Target, a CRM domain-containing protein from Eubacteriales: MNDASTRGLKGKHKRFLRAMGSGIDPIIQIGKGALAPNVIKQIDDALEARELIKIRVLNNCAEEIDRIAERVASATDAHLIQLIGHVILLYRPSKTKPQIELPN

Starting binder, a 118-residue nanobody (VHH): QVQLVESGGGLVQAGGSLRLSCAASRSTFIILLMGWYRQAPGKQRELVADIYSDGFTKYADSVKGRFTIARDNAKNTAYLQMNSLKPEDTAVYYCNAIYQGSGVEELWGQGTQVTVSS

Structure prediction before any mutation:
Amino acid sequence: MNDASTRGLKGKHKRFLRAMGSGIDPIIQIGKGALAPNVIKQIDDALEARELIKIRVLNNCAEEIDRIAERVASATDAHLIQLIGHVILLYRPSKTKPQIELPN
Amino acid sequence: QVQLVESGGGLVQAGGSLRLSCAASRSTFIILLMGWYRQAPGKQRELVADIYSDGFTKYADSVKGRFTIARDNAKNTAYLQMNSLKPEDTAVYYCNAIYQGSGVEELWGQGTQVTVSS
Repeated sequence: MNDASTRGLKGKHKRFLRAMGSGIDPIIQIGKGALAPNVIKQIDDALEARELIKIRVLNNCAEEIDRIAERVASATDAHLIQLIGHVILLYRPSKTKPQIELPN
Repeated sequence: QVQLVESGGGLVQAGGSLRLSCAASRSTFIILLMGWYRQAPGKQRELVADIYSDGFTKYADSVKGRFTIARDNAKNTAYLQMNSLKPEDTAVYYCNAIYQGSGVEELWGQGTQVTVSS
């Protein structure tokens, strides 16, 4: 497995993405089914469309929040930018039409 | 164009307190992040504290427990309360903001001197 997509994300880039994330709402919820294949597909499609997304893990999800965050980031090859409470902020540049410009 | 207006610096004895303020000029923009960096002579600029529009805060280890950042979203203003000041806190403090205009942009203040005498 090649992790090259995660190597270049510097602290200043995470800070910028976190700032952008403070202005967005969760668009995907993870519940009792946790990270079933259809949920992973939904997240993958959202990352390709929006690049920066928030996911809310509902109280009825039995899996620990830290483990969910690690698994979803790995399964979607995304950067885990922030985990606060039950909200996960993920970043993955679009493969076809990148839109977010990170500062130099 | 958005501008940052800084105030609150000065000279204080060790153990004293100061409160810095930073106000963003255009209230119609969403200010995603406000915070402070500081730079002492001969040193690199370092993060002191950040506050995000959702209320999340981050502090440098050297100031945790002594400094508190807060923001008033109605005034687009952040405040840095600096307690138990030490001579090593002496630096120029720069307000920094990230805001949503036509795109996401970063701003820096002109800086305010904080001097802590022993």

The site lay mainly on a helical stretch of the target, from K12 to G23, bordered by strand residues such as I84 and by the loop at E101 to P103. In the starting complex, the target's R15 formed salt bridges with the binder's D50 and E106 and hydrogen bonds with its Y37 and N96. The binder's L32, L33, Y52, I98 and V104 covered the target's F16, A19 and M20 between them, while CDR2 also reached the target's R18, S22 and I84.

Every structure and outcome described here was computed, and none was measured in a laboratory. Residues are numbered sequentially along each chain, without an antibody numbering scheme. Each variant was built from, and compared with, the best design up to that point, called the incumbent.

## Variant 1: L33N

L33N lowered the predicted affinity sharply. In CDR1, L33 had packed against the target's R15 and A19, whereas the asparagine variant could not be placed on the target with confidence. A polar amide is probably ill suited to lying against an alanine methyl group and the hydrocarbon stem of an arginine. The starting design remained the incumbent.

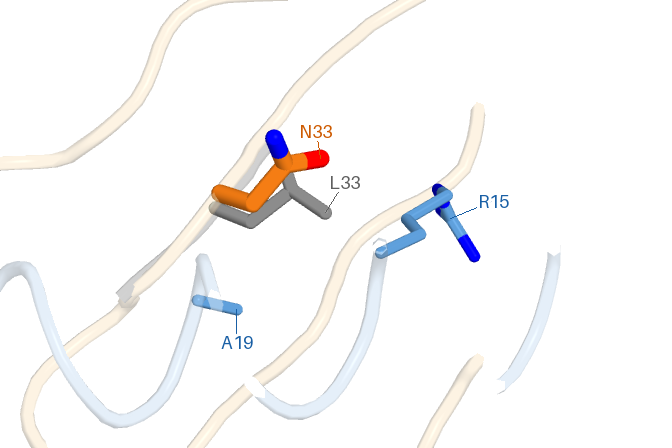
L33N beside the target's R15 and A19, with the old side chain in gray, the new one in orange and target residues in blue. These views use one predicted model apiece and draw its polar contacts as dashes; the description keeps to bonds found in a majority of the models.

## Variant 2: Y52F+S53Y

Applied to the incumbent, Y52F+S53Y was predicted to favor binding. At position 52 of CDR2, phenylalanine kept the tyrosine's packing against the target's R18 and A19, so the hydroxyl was unnecessary for those contacts. At position 53, a hydrogen bond to the target's S22 gave way to packing by the tyrosine on the same residue. Broader coverage of the helix may have helped, although this comparison could not separate the edits. Both were carried forward.

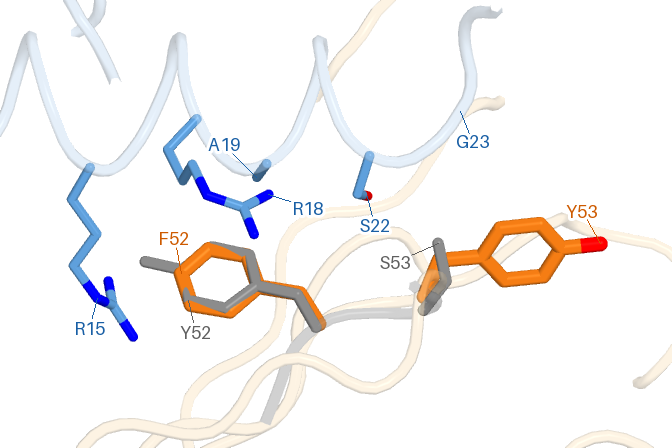
Y52F+S53Y with the target's R15, R18, A19, S22 and G23.

## Variant 3: L33A

The L33A variant was predicted to engage the target more strongly than the incumbent did. Alanine only grazed the target's R15 and A19, where leucine had packed, but the binder's F52 and I98 both gained contact with R15. The shorter side chain seems to have let its neighbors close around the arginine, without introducing a polar group as asparagine had. L33A was retained.

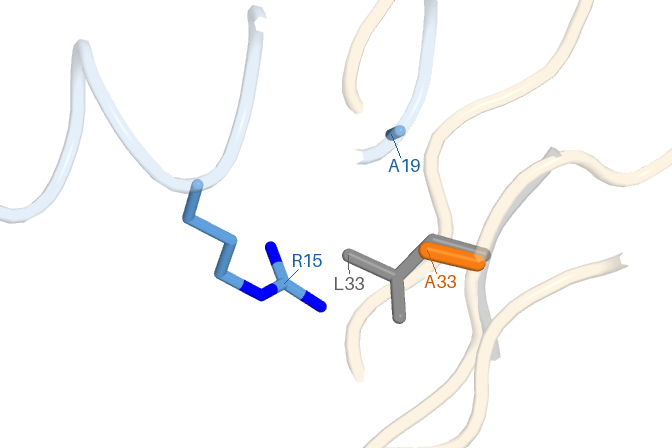
L33A with the target's R15 and A19.

## Variant 4: A33F+E106S

A33F+E106S yielded a much looser binder in the prediction. Before the edits, A33 had lightly touched the target's R15 and A19, and E106 in CDR3 had formed a salt bridge with R15; afterwards, no reliable arrangement emerged. A phenyl ring may have overfilled the space that alanine had opened, but the loss could not be assigned to either edit alone. Neither was kept.

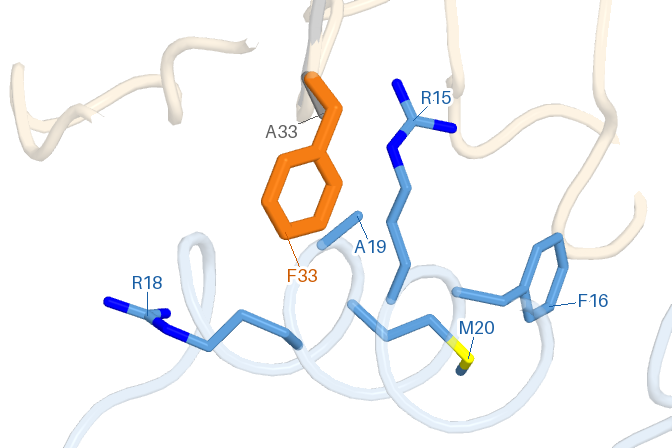
A33F, with the variant laid onto the earlier design's pose, near the target's R15, F16, R18, A19 and M20.

## Variant 5: L32V

Checked computationally, L32V looked like a large downgrade and was discarded. L32 in CDR1 had packed on the target's A19 and hydrogen-bonded through its backbone to the target's S22. With valine, the binding geometry became uncertain. Valine is shorter and branches next to the backbone, so it may have both fallen short of the helix and disturbed that bond.

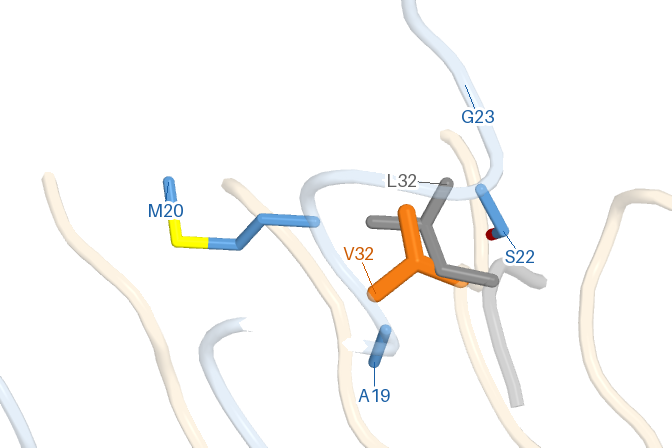
L32V with the target's A19, M20, S22 and G23.

## Variant 6: D50Q

The prediction placed D50Q far below the incumbent, which stood. D50 in CDR2 had packed against the target's R15 and formed a salt bridge with it, and the glutamine variant gave no dependable complex. Glutamine can still hydrogen-bond, but it is neutral and longer, which suggested that the arginine needed a compact, negatively charged partner here.

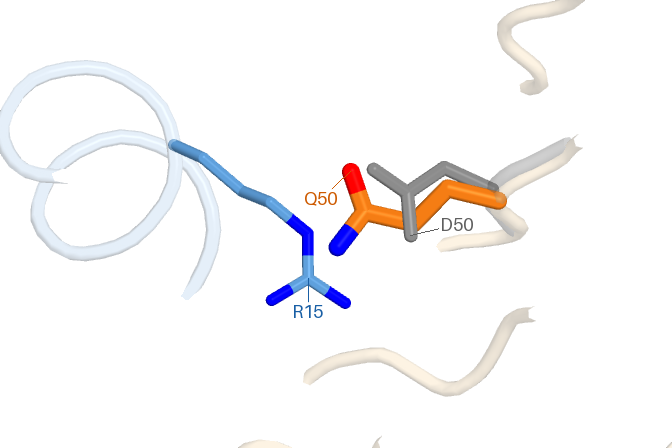
D50Q, with the variant laid onto the earlier design's pose, beside the target's R15.

## Variant 7: L32F+G35F

L32F+G35F greatly reduced the modelled affinity and was not adopted. The edits put aromatic rings in place of L32, which had contacted the target's A19 and S22, and G35, also in CDR1, which had just brushed the target's R15. The resulting binder had no well-defined position on the target. Crowding was a plausible cause, though either ring could have been responsible.

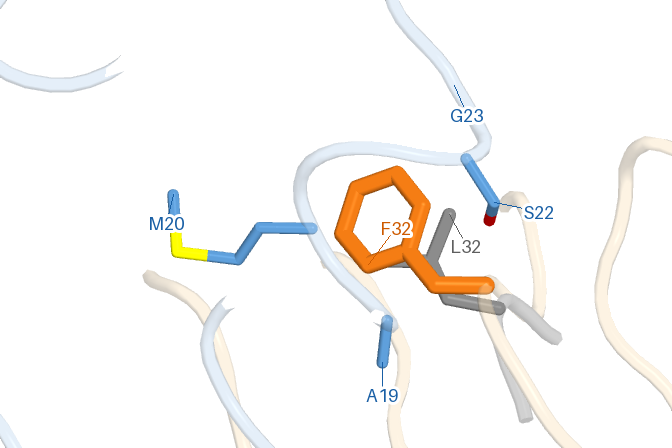
L32F with the target's A19, M20, S22 and G23.

## Variant 8: E106F

On the incumbent background, E106F was predicted to disfavor binding strongly, and it was dropped. The glutamate's salt bridge to the target's R15 was no longer possible, and no trustworthy complex was obtained. Because the edit removed a charge and added a rigid ring at once, the result did not establish that the salt bridge was needed. The ring may simply have been too large.

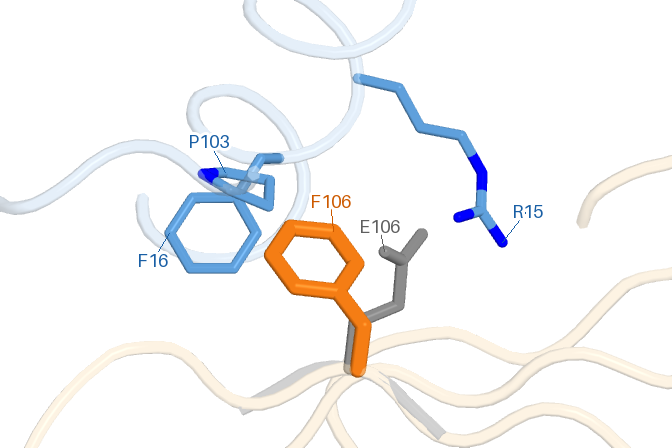
E106F, with the variant laid onto the earlier design's pose, near the target's R15, F16 and P103.

## Variant 9: D54T

The D54T variant was expected to engage the target far less strongly than the incumbent did. D54 in CDR2 had packed on the target's S22, and with threonine the binder found no convincing placement. That modest contact did not explain so large a loss. Aspartate often stabilizes tight turns, so a change in loop shape was one possibility. D54 was kept.

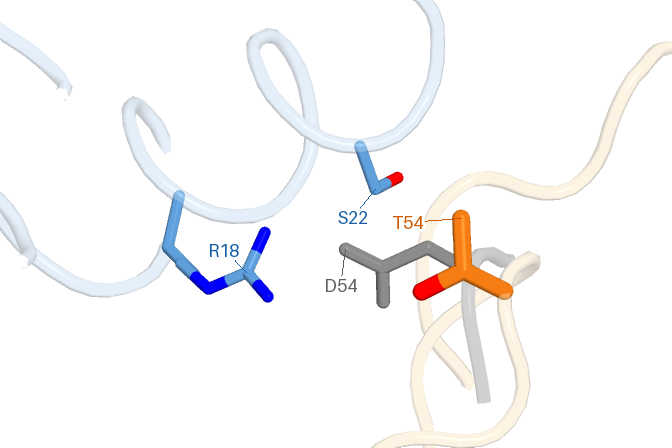
D54T, with the variant laid onto the earlier design's pose, near the target's R18 and S22.

## Variant 10: F52D+E106W

F52D+E106W produced a far weaker predicted binder and was rejected. F52 had packed on the target's R15, R18 and A19, whereas aspartate merely skimmed the target's S22. W106 traded the salt bridge with R15 for packing on the target's K12 and P103.

Elsewhere, the binder's K58 gained packing on R18 and its N96 a backbone hydrogen bond to R15, but Y53 and D54 lost S22, and F56 lost R18. The pattern suggested that CDR2 had loosened from the helix, although the share of each edit was unresolved.

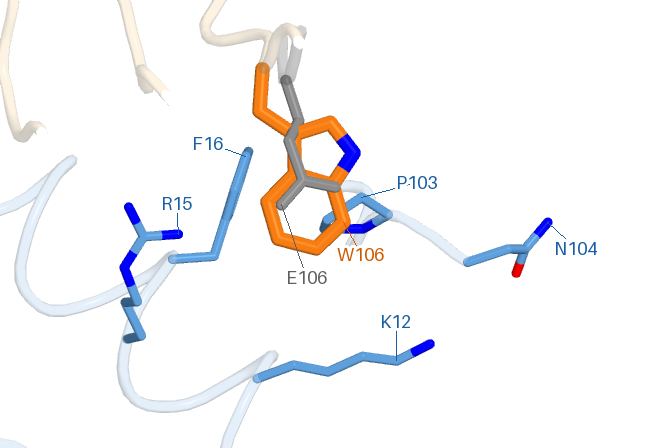
E106W with the target's K12, R15, F16, P103 and N104.

## Variant 11: L32Y+N96L

On computational assessment, L32Y+N96L appeared to be a severe step down, and the incumbent was unchanged. No credible complex remained to show the new contacts. Tyrosine added bulk where L32 had met the target's A19 and S22, while leucine removed the amide of N96 in CDR3, a hydrogen-bond partner of the target's R15. Either change could have accounted for the loss.

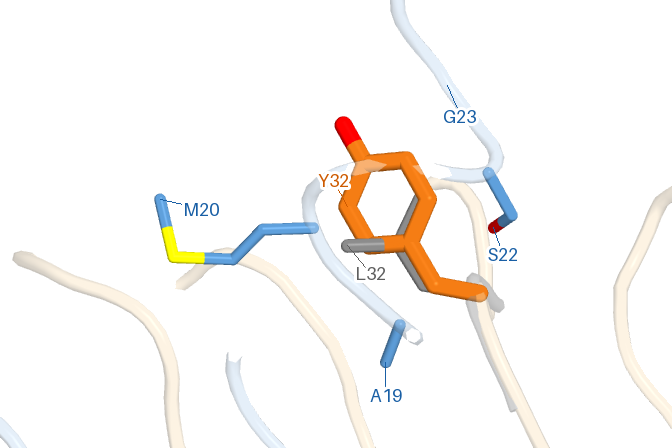
L32Y, with the variant laid onto the earlier design's pose, near the target's A19, M20, S22 and G23.

## Variant 12: L32K+I98W

L32K+I98W ranked well below the incumbent in predicted binding and was set aside. L32 had rested on the target's A19, and I98 in CDR3 on the target's R15, F16 and A19. The variant's orientation could not be determined with confidence. One edit brought a charge, and the other a large ring system, to a mostly nonpolar patch, and both were plausible liabilities.

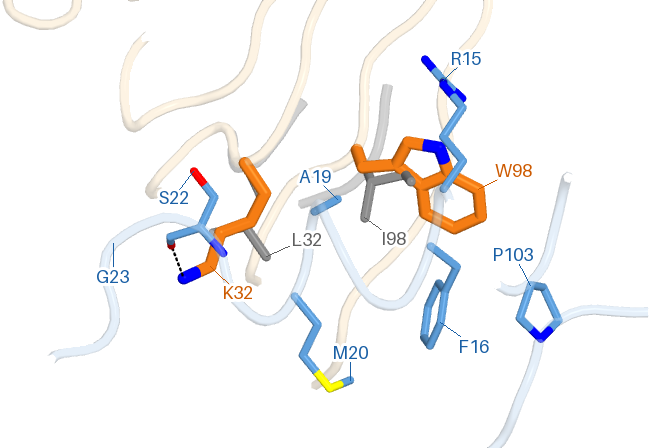
L32K+I98W with the target's R15, F16, A19, M20, S22, G23 and P103.

## Variant 13: D50K+V104F

D50K+V104F cut the predicted affinity steeply, and neither edit was carried forward. Lysine put a positive charge where D50 had paired with the target's R15, and phenylalanine enlarged V104 in CDR3, which had packed on the target's F16 and M20. The complex was no longer reliably defined. Repulsion from R15 would agree with the D50Q result, so little could be concluded about V104F itself.

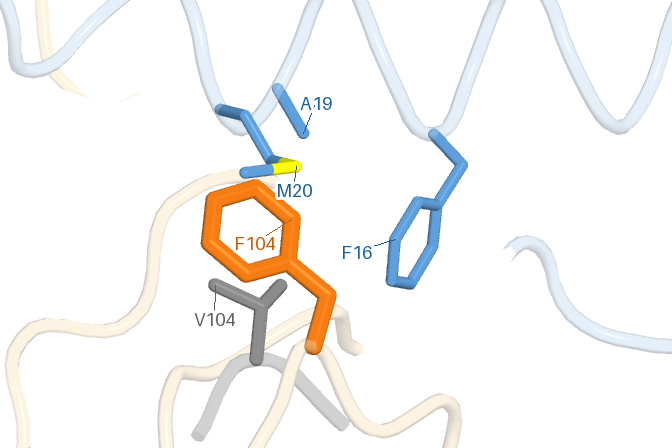
V104F, with the variant laid onto the earlier design's pose, near the target's F16, A19 and M20.

## Variant 14: N96E

Introduced into the incumbent, N96E disfavored binding in the model. The asparagine's hydrogen bond to the target's R15 became a salt bridge, but the binder's E106 lost its own salt bridge and I98 lost its packing on R15. The longer glutamate apparently rearranged the arginine's surroundings, exchanging one ion pair for another at the cost of nonpolar contact. N96 was retained.

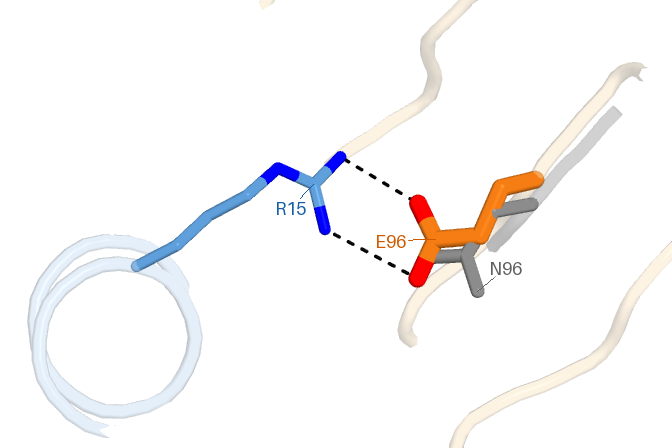
N96E beside the target's R15.

## Variant 15: Y53S

The Y53S variant bound less strongly than the incumbent in the prediction. Tyrosine had packed on the target's S22, whereas the restored serine hardly reached it and did not recover the hydrogen bond of the starting design. This reversion isolated one edit from variant 2 and indicated that the tyrosine was useful in this background, probably through its greater reach. Y53 stayed.

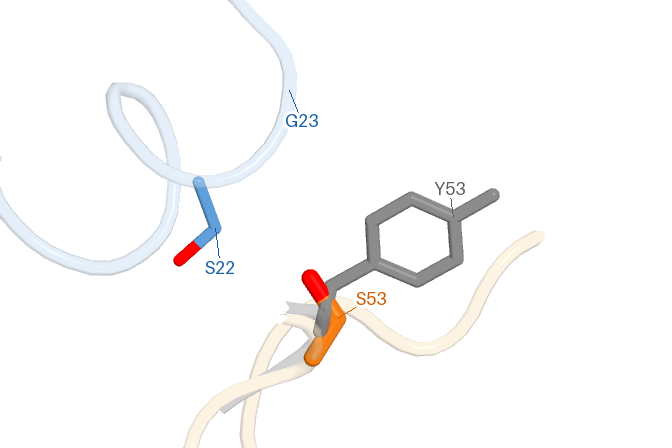
Y53S with the target's S22 and G23.

## Variant 16: I98W

I98W gave a binder expected to hold the target much more loosely, and it was discarded. Isoleucine had fitted against the target's R15, F16 and A19, while tryptophan left the binding mode unresolved. The indole was probably too large for that space. This edit was therefore sufficient for a loss like that of variant 12, leaving the effect of L32K unknown.

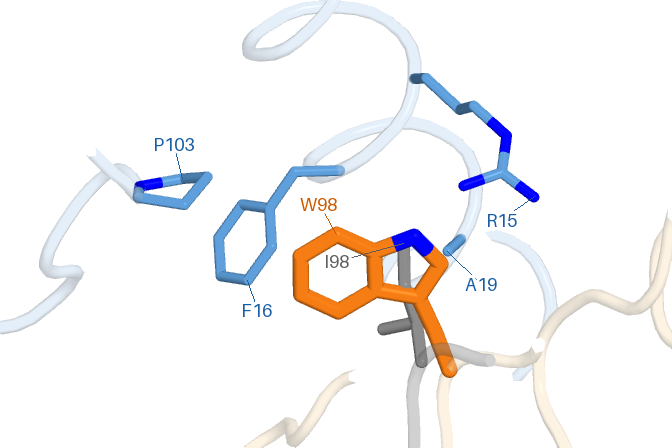
I98W with the target's R15, F16, A19 and P103.

## Variant 17: E106G

Evaluated computationally, E106G looked like a large upgrade and became the incumbent. The salt bridge to the target's R15 disappeared, and glycine made no persistent contact of its own. However, the binder's N96 gained a backbone hydrogen bond to R15, and its V104 left the target's M20 while gaining the target's K12 and H13.

Removing the side chain, or making the backbone more flexible, probably let CDR3 settle differently along the helix. The salt bridge was thus dispensable, and the loss with E106F more likely reflected bulk. The serine and tryptophan at this position had been tested only alongside other edits.

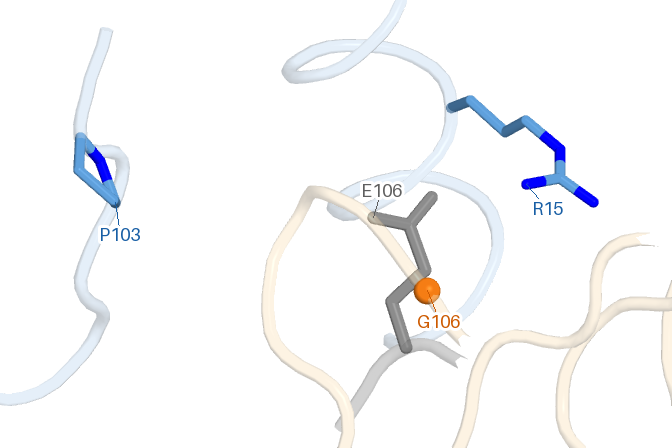
E106G with the target's R15 and P103.

## Variant 18: F52A

Predicted binding put F52A far beneath the incumbent, and the edit was not kept. Phenylalanine had spanned the target's R15, R18 and A19, whereas alanine made only a glancing contact with the target's S22. Aspartate had lost the same contacts in variant 10. The ring most likely supplied a broad surface for the two arginines and the alanine that a small side chain could not replace.

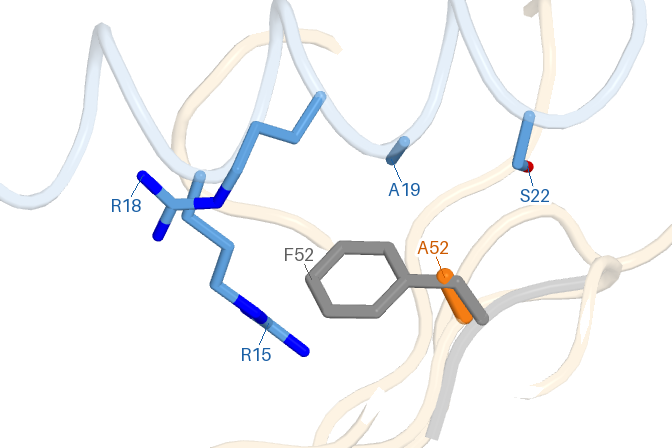
F52A with the target's R15, R18, A19 and S22.

## The resulting design and the target's preferences

The best design overall was variant 17, which carried L33A+Y52F+S53Y+E106G and was predicted to bind far better than the starting nanobody, with a confidently modelled interface.

Its sequence was: QVQLVESGGGLVQAGGSLRLSCAASRSTFIILAMGWYRQAPGKQRELVADIFYDGFTKYADSVKGRFTIARDNAKNTAYLQMNSLKPEDTAVYYCNAIYQGSGVEGLWGQGTQVTVSS

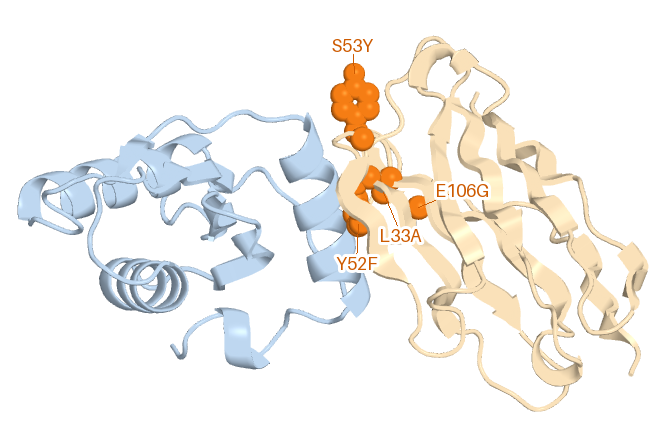
The whole final complex, with the target in pale blue, the binder in pale orange and the side chains that differ from the start as orange spheres.

The predictions favored a binder organized around the target's R15, with a short acid at position 50 for the salt bridge and a neutral amide at 96 for hydrogen bonding. The framework residue Y37 supplied a further hydrogen bond but was never varied. Around this polar center, they favored closely fitted nonpolar side chains: an aromatic ring at 52 over the target's R15, R18 and A19, isoleucine at 98 against R15, F16 and A19, and leucine at 32 on A19 and M20, with its backbone bonded to S22.

Toward the edges, the predictions preferred aspartate to threonine at binder position 54 and tyrosine to serine at 53, although Y53 was not among the final complex's main contacts. In that complex, the binder's F56 covered the target's R18 and I84, its V104 packed on the target's K12, H13, F16, L102 and P103, and its E105 formed a salt bridge with K12. None of these three was tested by a single edit.

At two binder positions the predictions favored very small residues, alanine at 33 and glycine at 106, apparently because they let neighboring residues fit better. They argued against a polar amide at 33, large rings at 98 or 106, shortening the side chain at 32 or 52, removing the negative charge at 50, and adding another acid beside the target's R15 at 96.